An arginine projects from a helix near the middle of the site, with small alanines, exposed leucines and charged side chains spread over the helices around it. It belongs to the target, hemerythrin from Oxalicibacterium faecigallinarum, and the binder is a 125-residue nanobody. All structures and effects on binding described here are computed, and none has been checked by experiment.

Target sequence: MSENIYEALRASHELQRTLCRKMLRASPKGDNRKALAKELAEELAAHAAAEERFLYAPILMNDMGLDPSRHALSEHHKIDEAVEKLSSLDPSGEAWLNHAKELSKLVHHHLKEEEKKFFQISGKILSDTQKTRLATQYRKDYQRMHHVLASK

Starting nanobody: EVQLVESGGGLVQPGGSLRLSCAASGVTISDAFMGWFRQAPGKGREFVATHRPGYLGDRTNYADSVKGRFTISRDNAGNSVYLQMNSLRAEDTAVYYCLFIVFSSDDPDYAKYYWGQGTQVTVSS

This is the structural model for those sequences.
């Protein structure tokens, strides 16, 4: 069976959960907090960009997809704001840790809601052929975005 | 009261250009999700271009059928979004709609979406 879009997206979701955990456990000494936060930020950006193109945009073509996509995009926006704020804080400080915990909560909430609700609604909209085609397109764009972000 | 007004549609020959505008009032669009969609006769709604500000860069997407020919842009001072359409083809003939999703500062469930009324683009000899 060919990979479908939900399986491709879940791979990134598990990486995001892992990066959140590693980031929160990282020592305030050295560069580990900064490096893990950067890795998480790049994963979130690459995932969101490809997901918006190859899941949300197709779903927005159907009226049933408007409310779920509005909600999911709003959560992407909040996560983007939280990541940006985290990048402005001193990684060795308590404010950084408190905000990193809040980012992790936002990410976990978004991923859980998407996996439990959004995927089911999109499953009513997308055909089986679309689900496998979108997985291929998502993975290509996800990899492209990571290469772009890594070259900065 | 939120209103979106599309303009700039019309009749144009193949290979020509048009610039669509979507002006918003009653809401600030500076950090909104913005999109252009189109619907040709007898077809479903098709995504054309979307734009969202994001960390590590804006999220701008084009449908494969328009990539390289169309450009979405935002004018925050004028509270407007544009779609520059170049190298137009007969298959670009459709009613074009803008969509804004305006995010809530507190709760994603309070984000609102707004559609424009549509503007007709006809590409014909």
């Amino acid at each position: 069976m060919s990979e479908n879009i939900y399986e491709a997206l879940r791979a990134s979701h598990e990486l995001q959960r892992t990066l959140c955990r590693k980031m929160l456990r990282a020592s305030p000494k050295g560069d580990n907090r900064k490096a893990l936060a950067k890795e998480l930020a790049e994963e979130l950006a690459a995932h969101a960009a490809a997901e918006e193109r190859f899941l949300y945009a197709p779903i927005l073509m159907n009226d049933m997809g408007l409310d779920p996509s509005r909600h999911a995009l709003s959560e992407h926006h909040k996560i983007d704001e939280a990541v940006e704020k985290l990048s402005s804080l001193d990684p060795s400080g308590e404010a950084w840790l408190n905000h990193a915990k809040e980012l992790s909560k936002l990410v976990h909430h978004h991923l859980k809601e998407e996996e439990k609700k959004f995927f089911q609604i999109s499953g009513k909209i997308l055909s089986d052929t679309q689900k496998t085609r979108l997985a291929t397109q998502y993975r290509k764009d996800y990899q492209r975005m990571h290469h772009v972000l890594a070259s900065k | 009261e939120v209103q979106l007004v599309e303009s700039g549609g019309g009749l144009v020959q193949p290979g020509g250009s048009l610039r669509l505008s979507c002006a918003a009032s009653g809401v600030t669009i500076s950090d909104a999700f913005m999109g252009w969609f189109r619907q040709a006769p007898g077809k479903g709604r098709e995504f054309v271009a979307t734009h969202r500000p994001g960390y590590l860069g804006d999220r701008t997407n084009y449908a494969d059928s328009v990539k390289g020919r169309f450009t979405i842009s935002r004018d925050n001072a004028g509270n407007s979004v544009y779609l520059q359409m170049n190298s137009l083809r007969a298959e670009d003939t459709a009613v074009y709609y803008c969509l804004f999703i305006v995010f809530s500062s507190d709760d994603p469930d309070y984000a609102k979406y707004y559609w424009g009324q549509g503007t007709q683009v006809t590409v014909s000899s």

Numbering runs sequentially along each chain, without an antibody scheme. That arginine, target R70, initially meets I101, A111 and Y113 of the binder's CDR3. Binder CDR2 lies against target A41 to E52 and D80 to S87, while CDR1 and the framework cover target L60 and M61. Each trial applies swaps to the binder of the best design so far, the incumbent, and is compared with it.

In trial 1, I29L in CDR1 and F103Y in CDR3 are predicted to impair binding greatly. Position 29 has no steady contact with either side chain, and the tyrosine meets target L73, S74 and H77 just as the phenylalanine does. These unchanged contacts do not explain the drop, although binder R45 loses a hydrogen bond to the target L60 backbone. The starting design remains the incumbent.

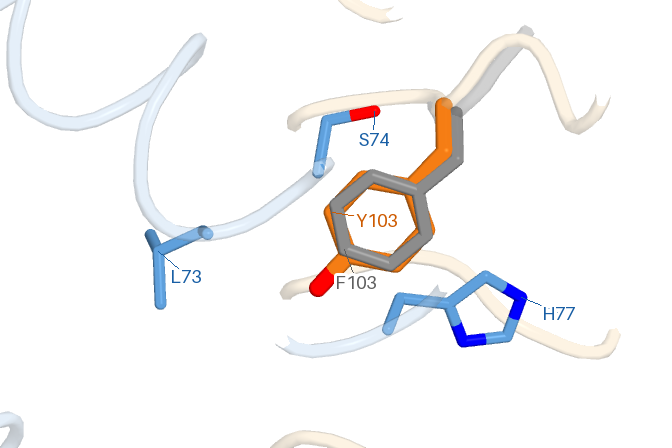
F103Y beside target L73, S74 and H77, with the old side chain gray, the new one orange and target residues blue. Throughout, dashed lines are the polar contacts of just the one model drawn; only those that persist from model to model count as bonds in the text.

With R52T in CDR2 and A111D in CDR3, trial 2 is expected to bind better. The threonine gives up the arginine's salt bridges to target E52 and D80 but hydrogen-bonds to E52. The aspartate keeps the backbone hydrogen bond to target R70 and adds one to S74, which an alanine side chain cannot make. Either swap may be responsible, and both are carried forward.

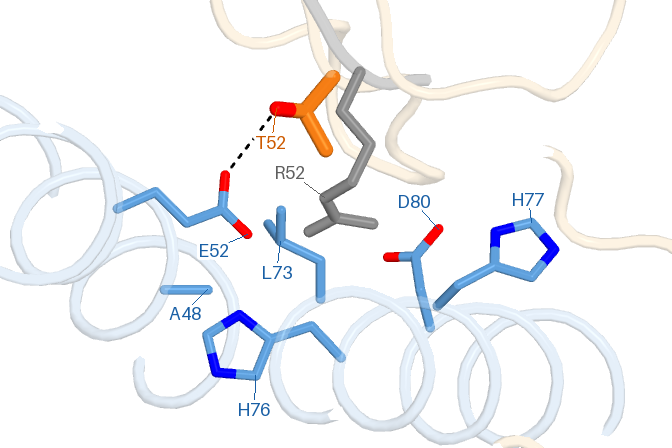
R52T near target E52, H76 and D80.

The computed verdict on trial 3, M34V in CDR1 with P53A in CDR2, is improved binding. Position 34 stays out of contact, and A53 only grazes target D80. Elsewhere, binder R45 regains its bond to the target L60 backbone and binder F47 reaches target R53. An indirect effect on how the loops sit is plausible. This design becomes the incumbent.

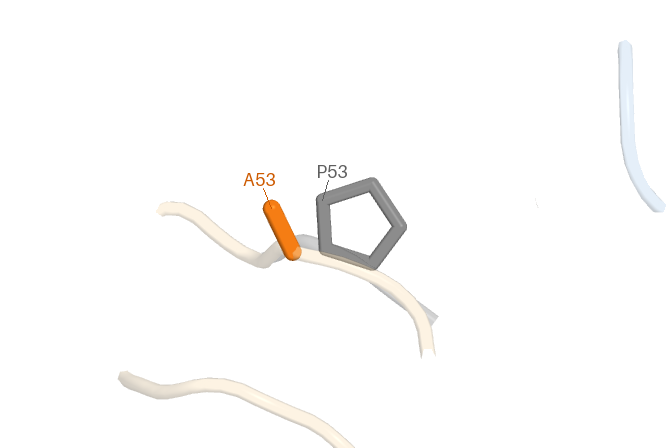
P53A, with no target residue near enough to be drawn.

Trial 4, F33I in CDR1 with P108L in CDR3, probably weakens predicted binding by a wide margin. The smaller isoleucine keeps target L73 but loses L60. The proline rests against target S74, E75 and K78 with a backbone bond to R70, whereas the leucine touches target L106 and bonds through its backbone to K78. Both swaps disturb existing contacts, and neither is kept.

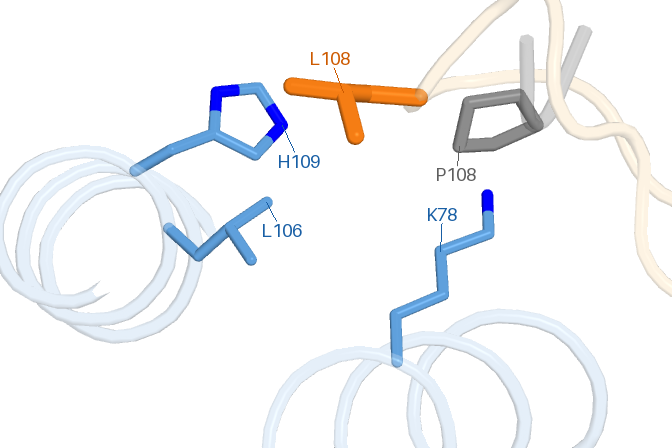
P108L near target K78, L106 and H109, with the old binder laid onto the new pose.

With T52R and P108S in place, the trial 5 binder is modelled as binding worse. The arginine recovers salt bridges to target E52 and D80, but the serine holds none of the proline's contacts. Losing the ring's fit against the helix may outweigh the added charge pairs, though the swaps are not tested apart. The incumbent stands.

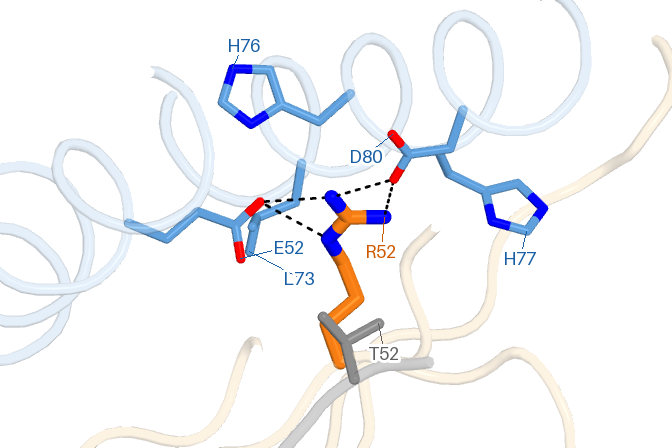
T52R near target E52, H76 and D80.

For trial 6, G57S in CDR2 with F103Y and K112S in CDR3, the predicted verdict is weaker binding. S57 brushes target M145 and K152, Y103 retains the phenylalanine's partners, and S112 lies closer against target R70 than the lysine does. Nothing local accounts for the decline, though framework contacts with target M61 and R53 lapse. The swaps are dropped.

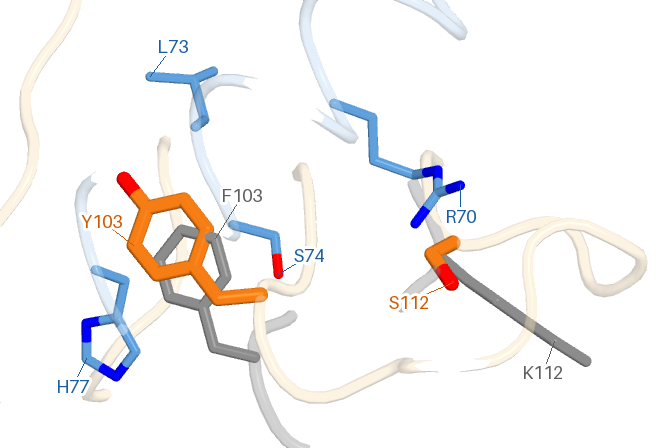
F103Y and K112S beside target R70, L73, S74 and H77.

In trial 7, Y55Q in CDR2 and K112M are expected to impair binding severely. The tyrosine lies across target V83, E84 and S87, hydrogen-bonding to S87 and, through the backbone, to D80. Glutamine retains only E84, while position 112 still just skims target R70. The missing ring is the likelier cause, and the incumbent is unchanged.

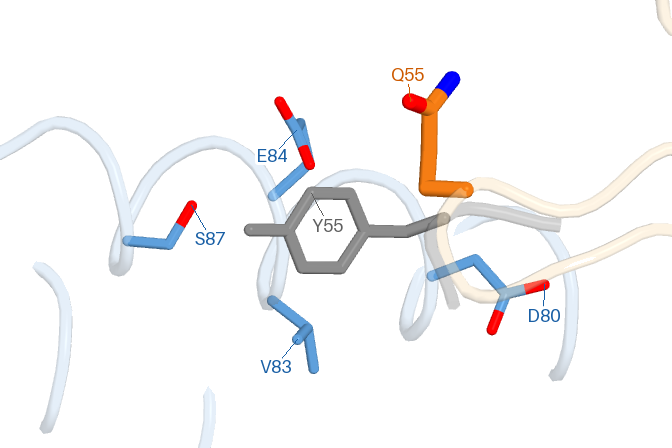
Y55Q against target D80, V83, E84 and S87.

Carrying F103Y, K112S and Y113D, all in CDR3, the trial 8 binder is predicted to bind far worse. Contacts at 103 and 112 hold steady. The aspartate forms a salt bridge with target R70 but surrenders the tyrosine's packing against L66, D67 and R70. A charge pair may be a poor substitute for that broad surface, especially next to the acidic D67. None is retained.

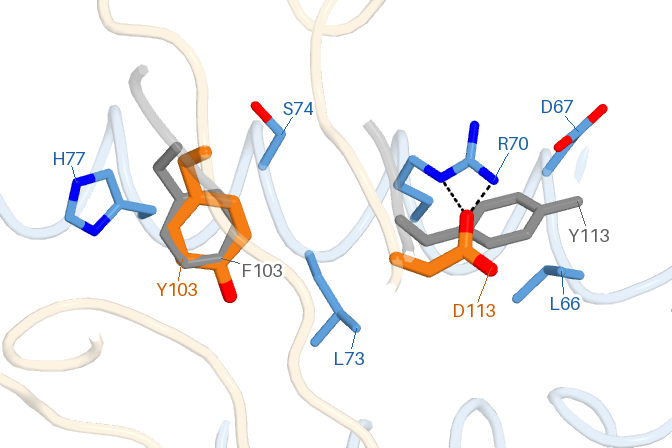
F103Y and Y113D along target L66, D67, R70, L73, S74 and H77.

The modelled verdict on trial 9, R59Y in CDR2 with D106K in CDR3, is much weaker binding. The tyrosine trades a salt bridge with target E52 for a hydrogen bond and keeps A49, but loses A48. The lysine forfeits a backbone bond to target K78 and brings a positive charge near it, which may be unfavorable. Both are discarded.

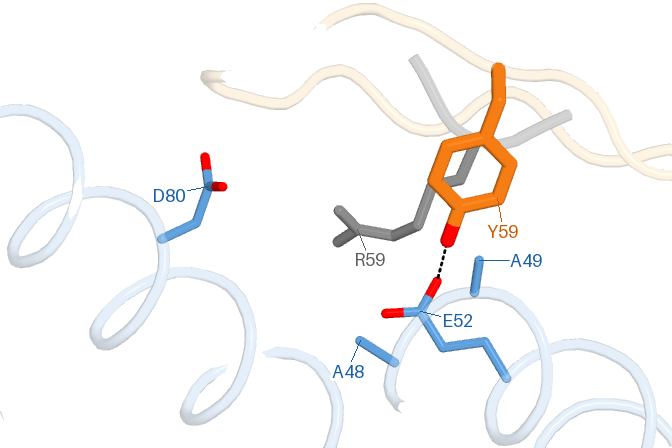
R59Y near target A48, A49, E52 and D80.

Trial 10, Y55G with K112Y, probably impairs binding heavily, according to the prediction. Glycine leaves target V83, E84 and S87 uncovered and scarcely reaches D80, and Y112 finds no lasting partner. As with glutamine, the loss of the ring at 55 seems costly. The incumbent stays.

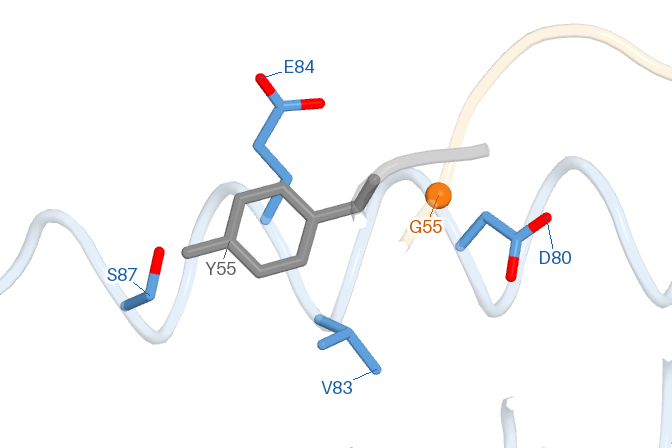
Y55G opposite target D80, V83, E84 and S87.

With R59F and F103H, trial 11 is expected to bind far worse. The binder shifts, and F59 leaves target A48, A49 and E52 for the hydrophobic M145, V148 and L149. The smaller, more polar H103 keeps only target H77, and binder F33 loses target L73. The new hydrophobic contacts apparently do not repay the displacement, and the pair is rejected.

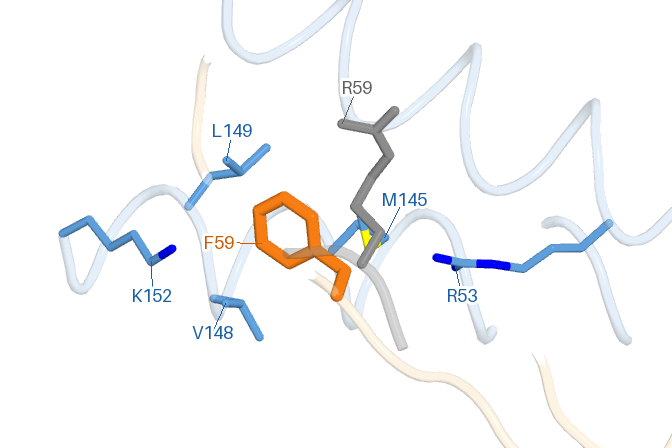
R59F near target M145, V148 and L149, with the old binder laid onto the new pose.

For trial 12, Y55S with L56Y in CDR2, the computed verdict is much poorer binding. Serine hydrogen-bonds to target E84 but abandons V83 and S87. Y56 keeps the leucine's contacts with target A41, A45 and L149, losing E42. A small polar group again seems unable to replace the ring at 55, and neither swap advances.

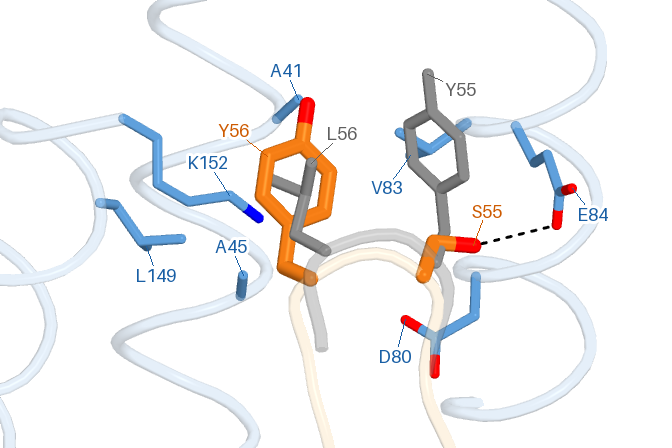
L56Y and Y55S among target A41, A45, V83, E84 and L149.

In trial 13, L56A and F103R are predicted to weaken binding sharply. The pose moves, and the alanine, presumably too short for the patch formed by target A41, A45 and L149, only grazes M145. The arginine keeps target H77 and pairs with E81 but loses L73 and S74. The incumbent is retained.

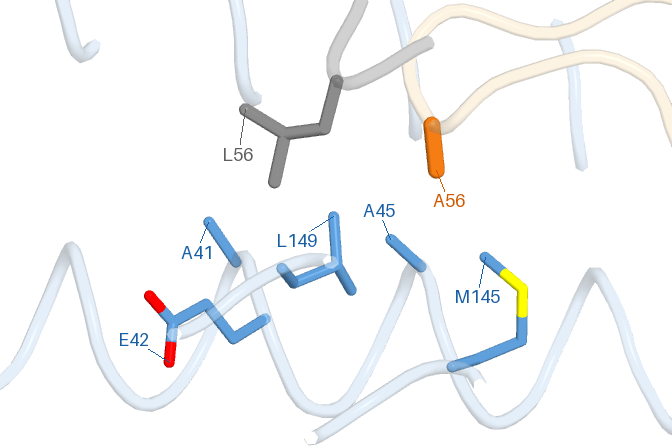
L56A near target A41, E42, A45, M145 and L149.

With L56W, D106E and Y113F, the trial 14 binder is modelled as binding far worse. Tryptophan keeps all the leucine's partners and adds hydrogen bonds involving target A41 and K152. However, E106 loses the bond to target K78, and F113 loses target D67. Extra contacts at 56 evidently do not rescue the combination, which is set aside.

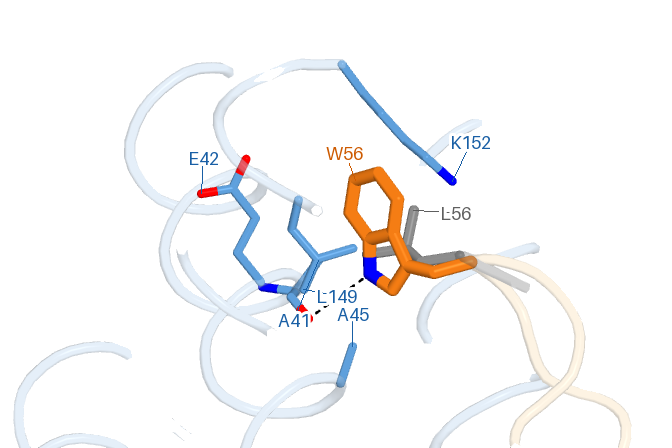
L56W against target A41, E42, A45, L149 and K152.

The predicted verdict on trial 15, Y55F with Y113G, is greatly worsened binding. Phenylalanine still covers target V83, E84 and S87, but lacks the hydroxyl that bonds to S87 and loses the backbone bond to D80. Glycine strips away nearly all the packing at target L66, D67 and R70. The hydroxyl's own worth cannot be separated from that loss, and both swaps are dropped.

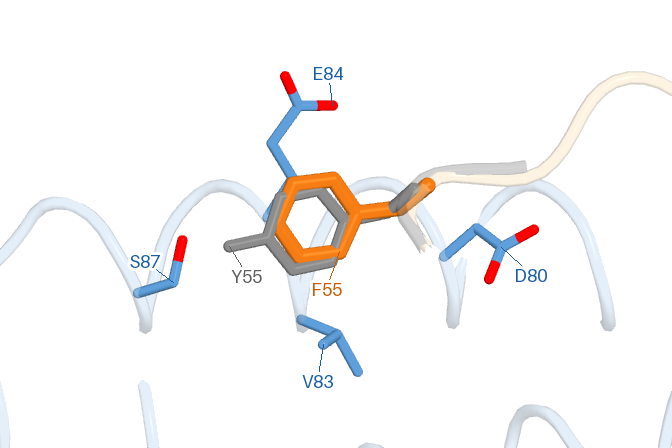
Y55F against target D80, V83, E84 and S87.

Trial 16, F33I with D111Y, is expected to impair binding drastically. The binder cannot be placed reliably, so its new contacts are unknown. The swaps remove a ring that covers target L60 and L73 and an aspartate bonded to target S74, where tyrosine may be too bulky. The incumbent holds.

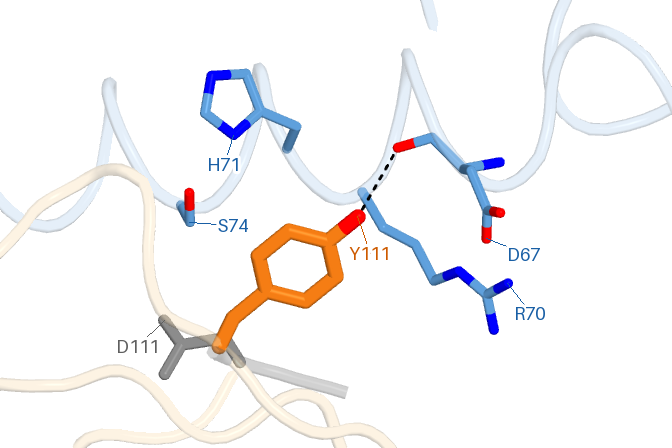
D111Y near target D67, R70, H71 and S74.

With T52R, R59V and F103Y, trial 17 is predicted to bind better. R52 takes over the salt bridge to target E52 from R59, and the compact valine sits against target A49. Y103 meets target S74 and H77 but not L73. Since T52R accompanies a decline when R59 is present, one arginine here may suit the site better than two, though no swap is isolated. All three enter the new incumbent.

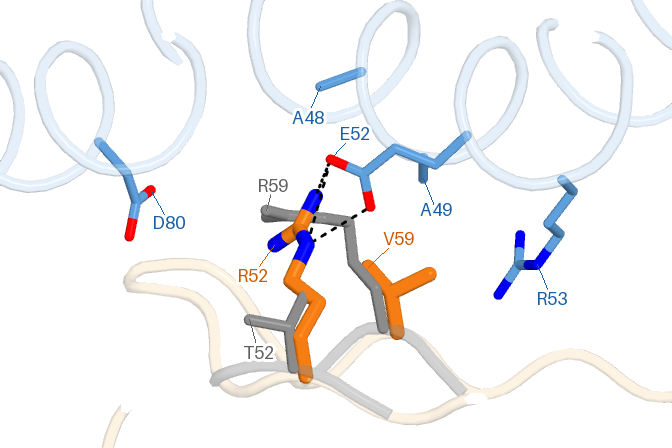
R59V and T52R near target A48, A49, E52, R53 and D80.

For trial 18, V59R with D106S and Y113F, the computed verdict is far weaker binding. R59 bonds to the target A45 backbone and joins R52 in pairing with target D80, while binder Y55 loses its backbone bond there. S106 lets go of target K78, and F113 keeps the tyrosine's partners. Crowded arginines and a loosened CDR3 are both possible causes, and the swaps are not kept.

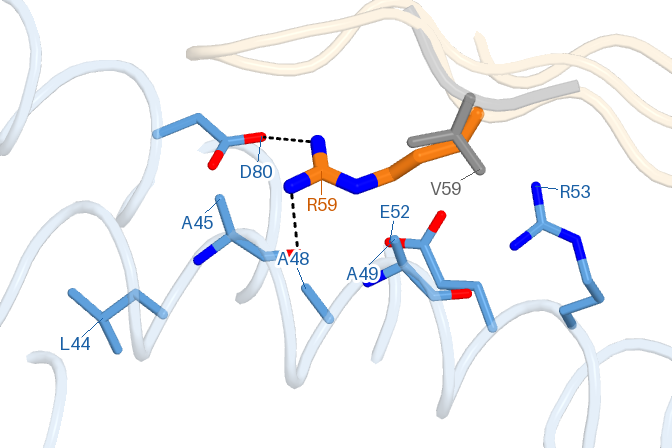
V59R near target A45, A49, E52 and D80.

The best design is that of trial 17, with a confidently modelled interface and much better predicted binding than the start. It carries M34V, P53A, R59V, F103Y and A111D, with position 52 back at arginine.

Final nanobody: EVQLVESGGGLVQPGGSLRLSCAASGVTISDAFVGWFRQAPGKGREFVATHRAGYLGDVTNYADSVKGRFTISRDNAGNSVYLQMNSLRAEDTAVYYCLFIVYSSDDPDYDKYYWGQGTQVTVSS

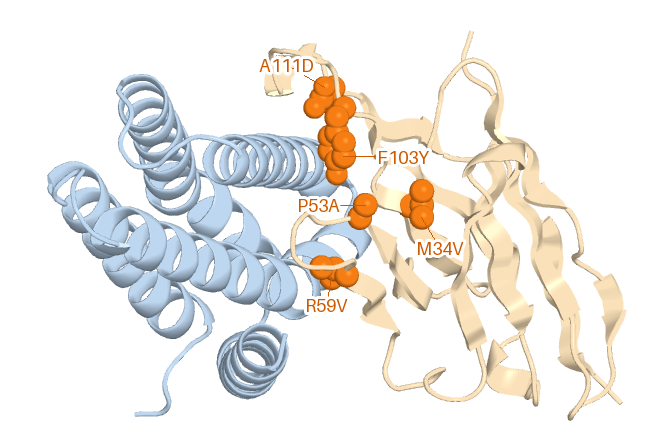
The final complex, with the target pale blue, the binder pale orange and side chains that differ from the start as orange spheres.

The predictions favor broad side chains laid across this target's helices, although every trial combines swaps and each preference is therefore an inference. In CDR2, they favor tyrosine at 55 over target V83, E84 and S87, and leucine at 56 against A41, A45 and L149. Target E52 appears best served by a single arginine, placed at 52 with valine at 59. In CDR3, the favored residues are phenylalanine or tyrosine at 103 against target S74 and H77, aspartate at 106 near K78, proline at 108, aspartate at 111 bonded to S74, and tyrosine at 113 over L66 and R70. Binder F33, R45 and F47 complete the interface around target L60, M61 and D63. The models argue against shrinking these rings, placing an aromatic at 59, keeping arginines at both 52 and 59, or trading packed surface for a salt bridge.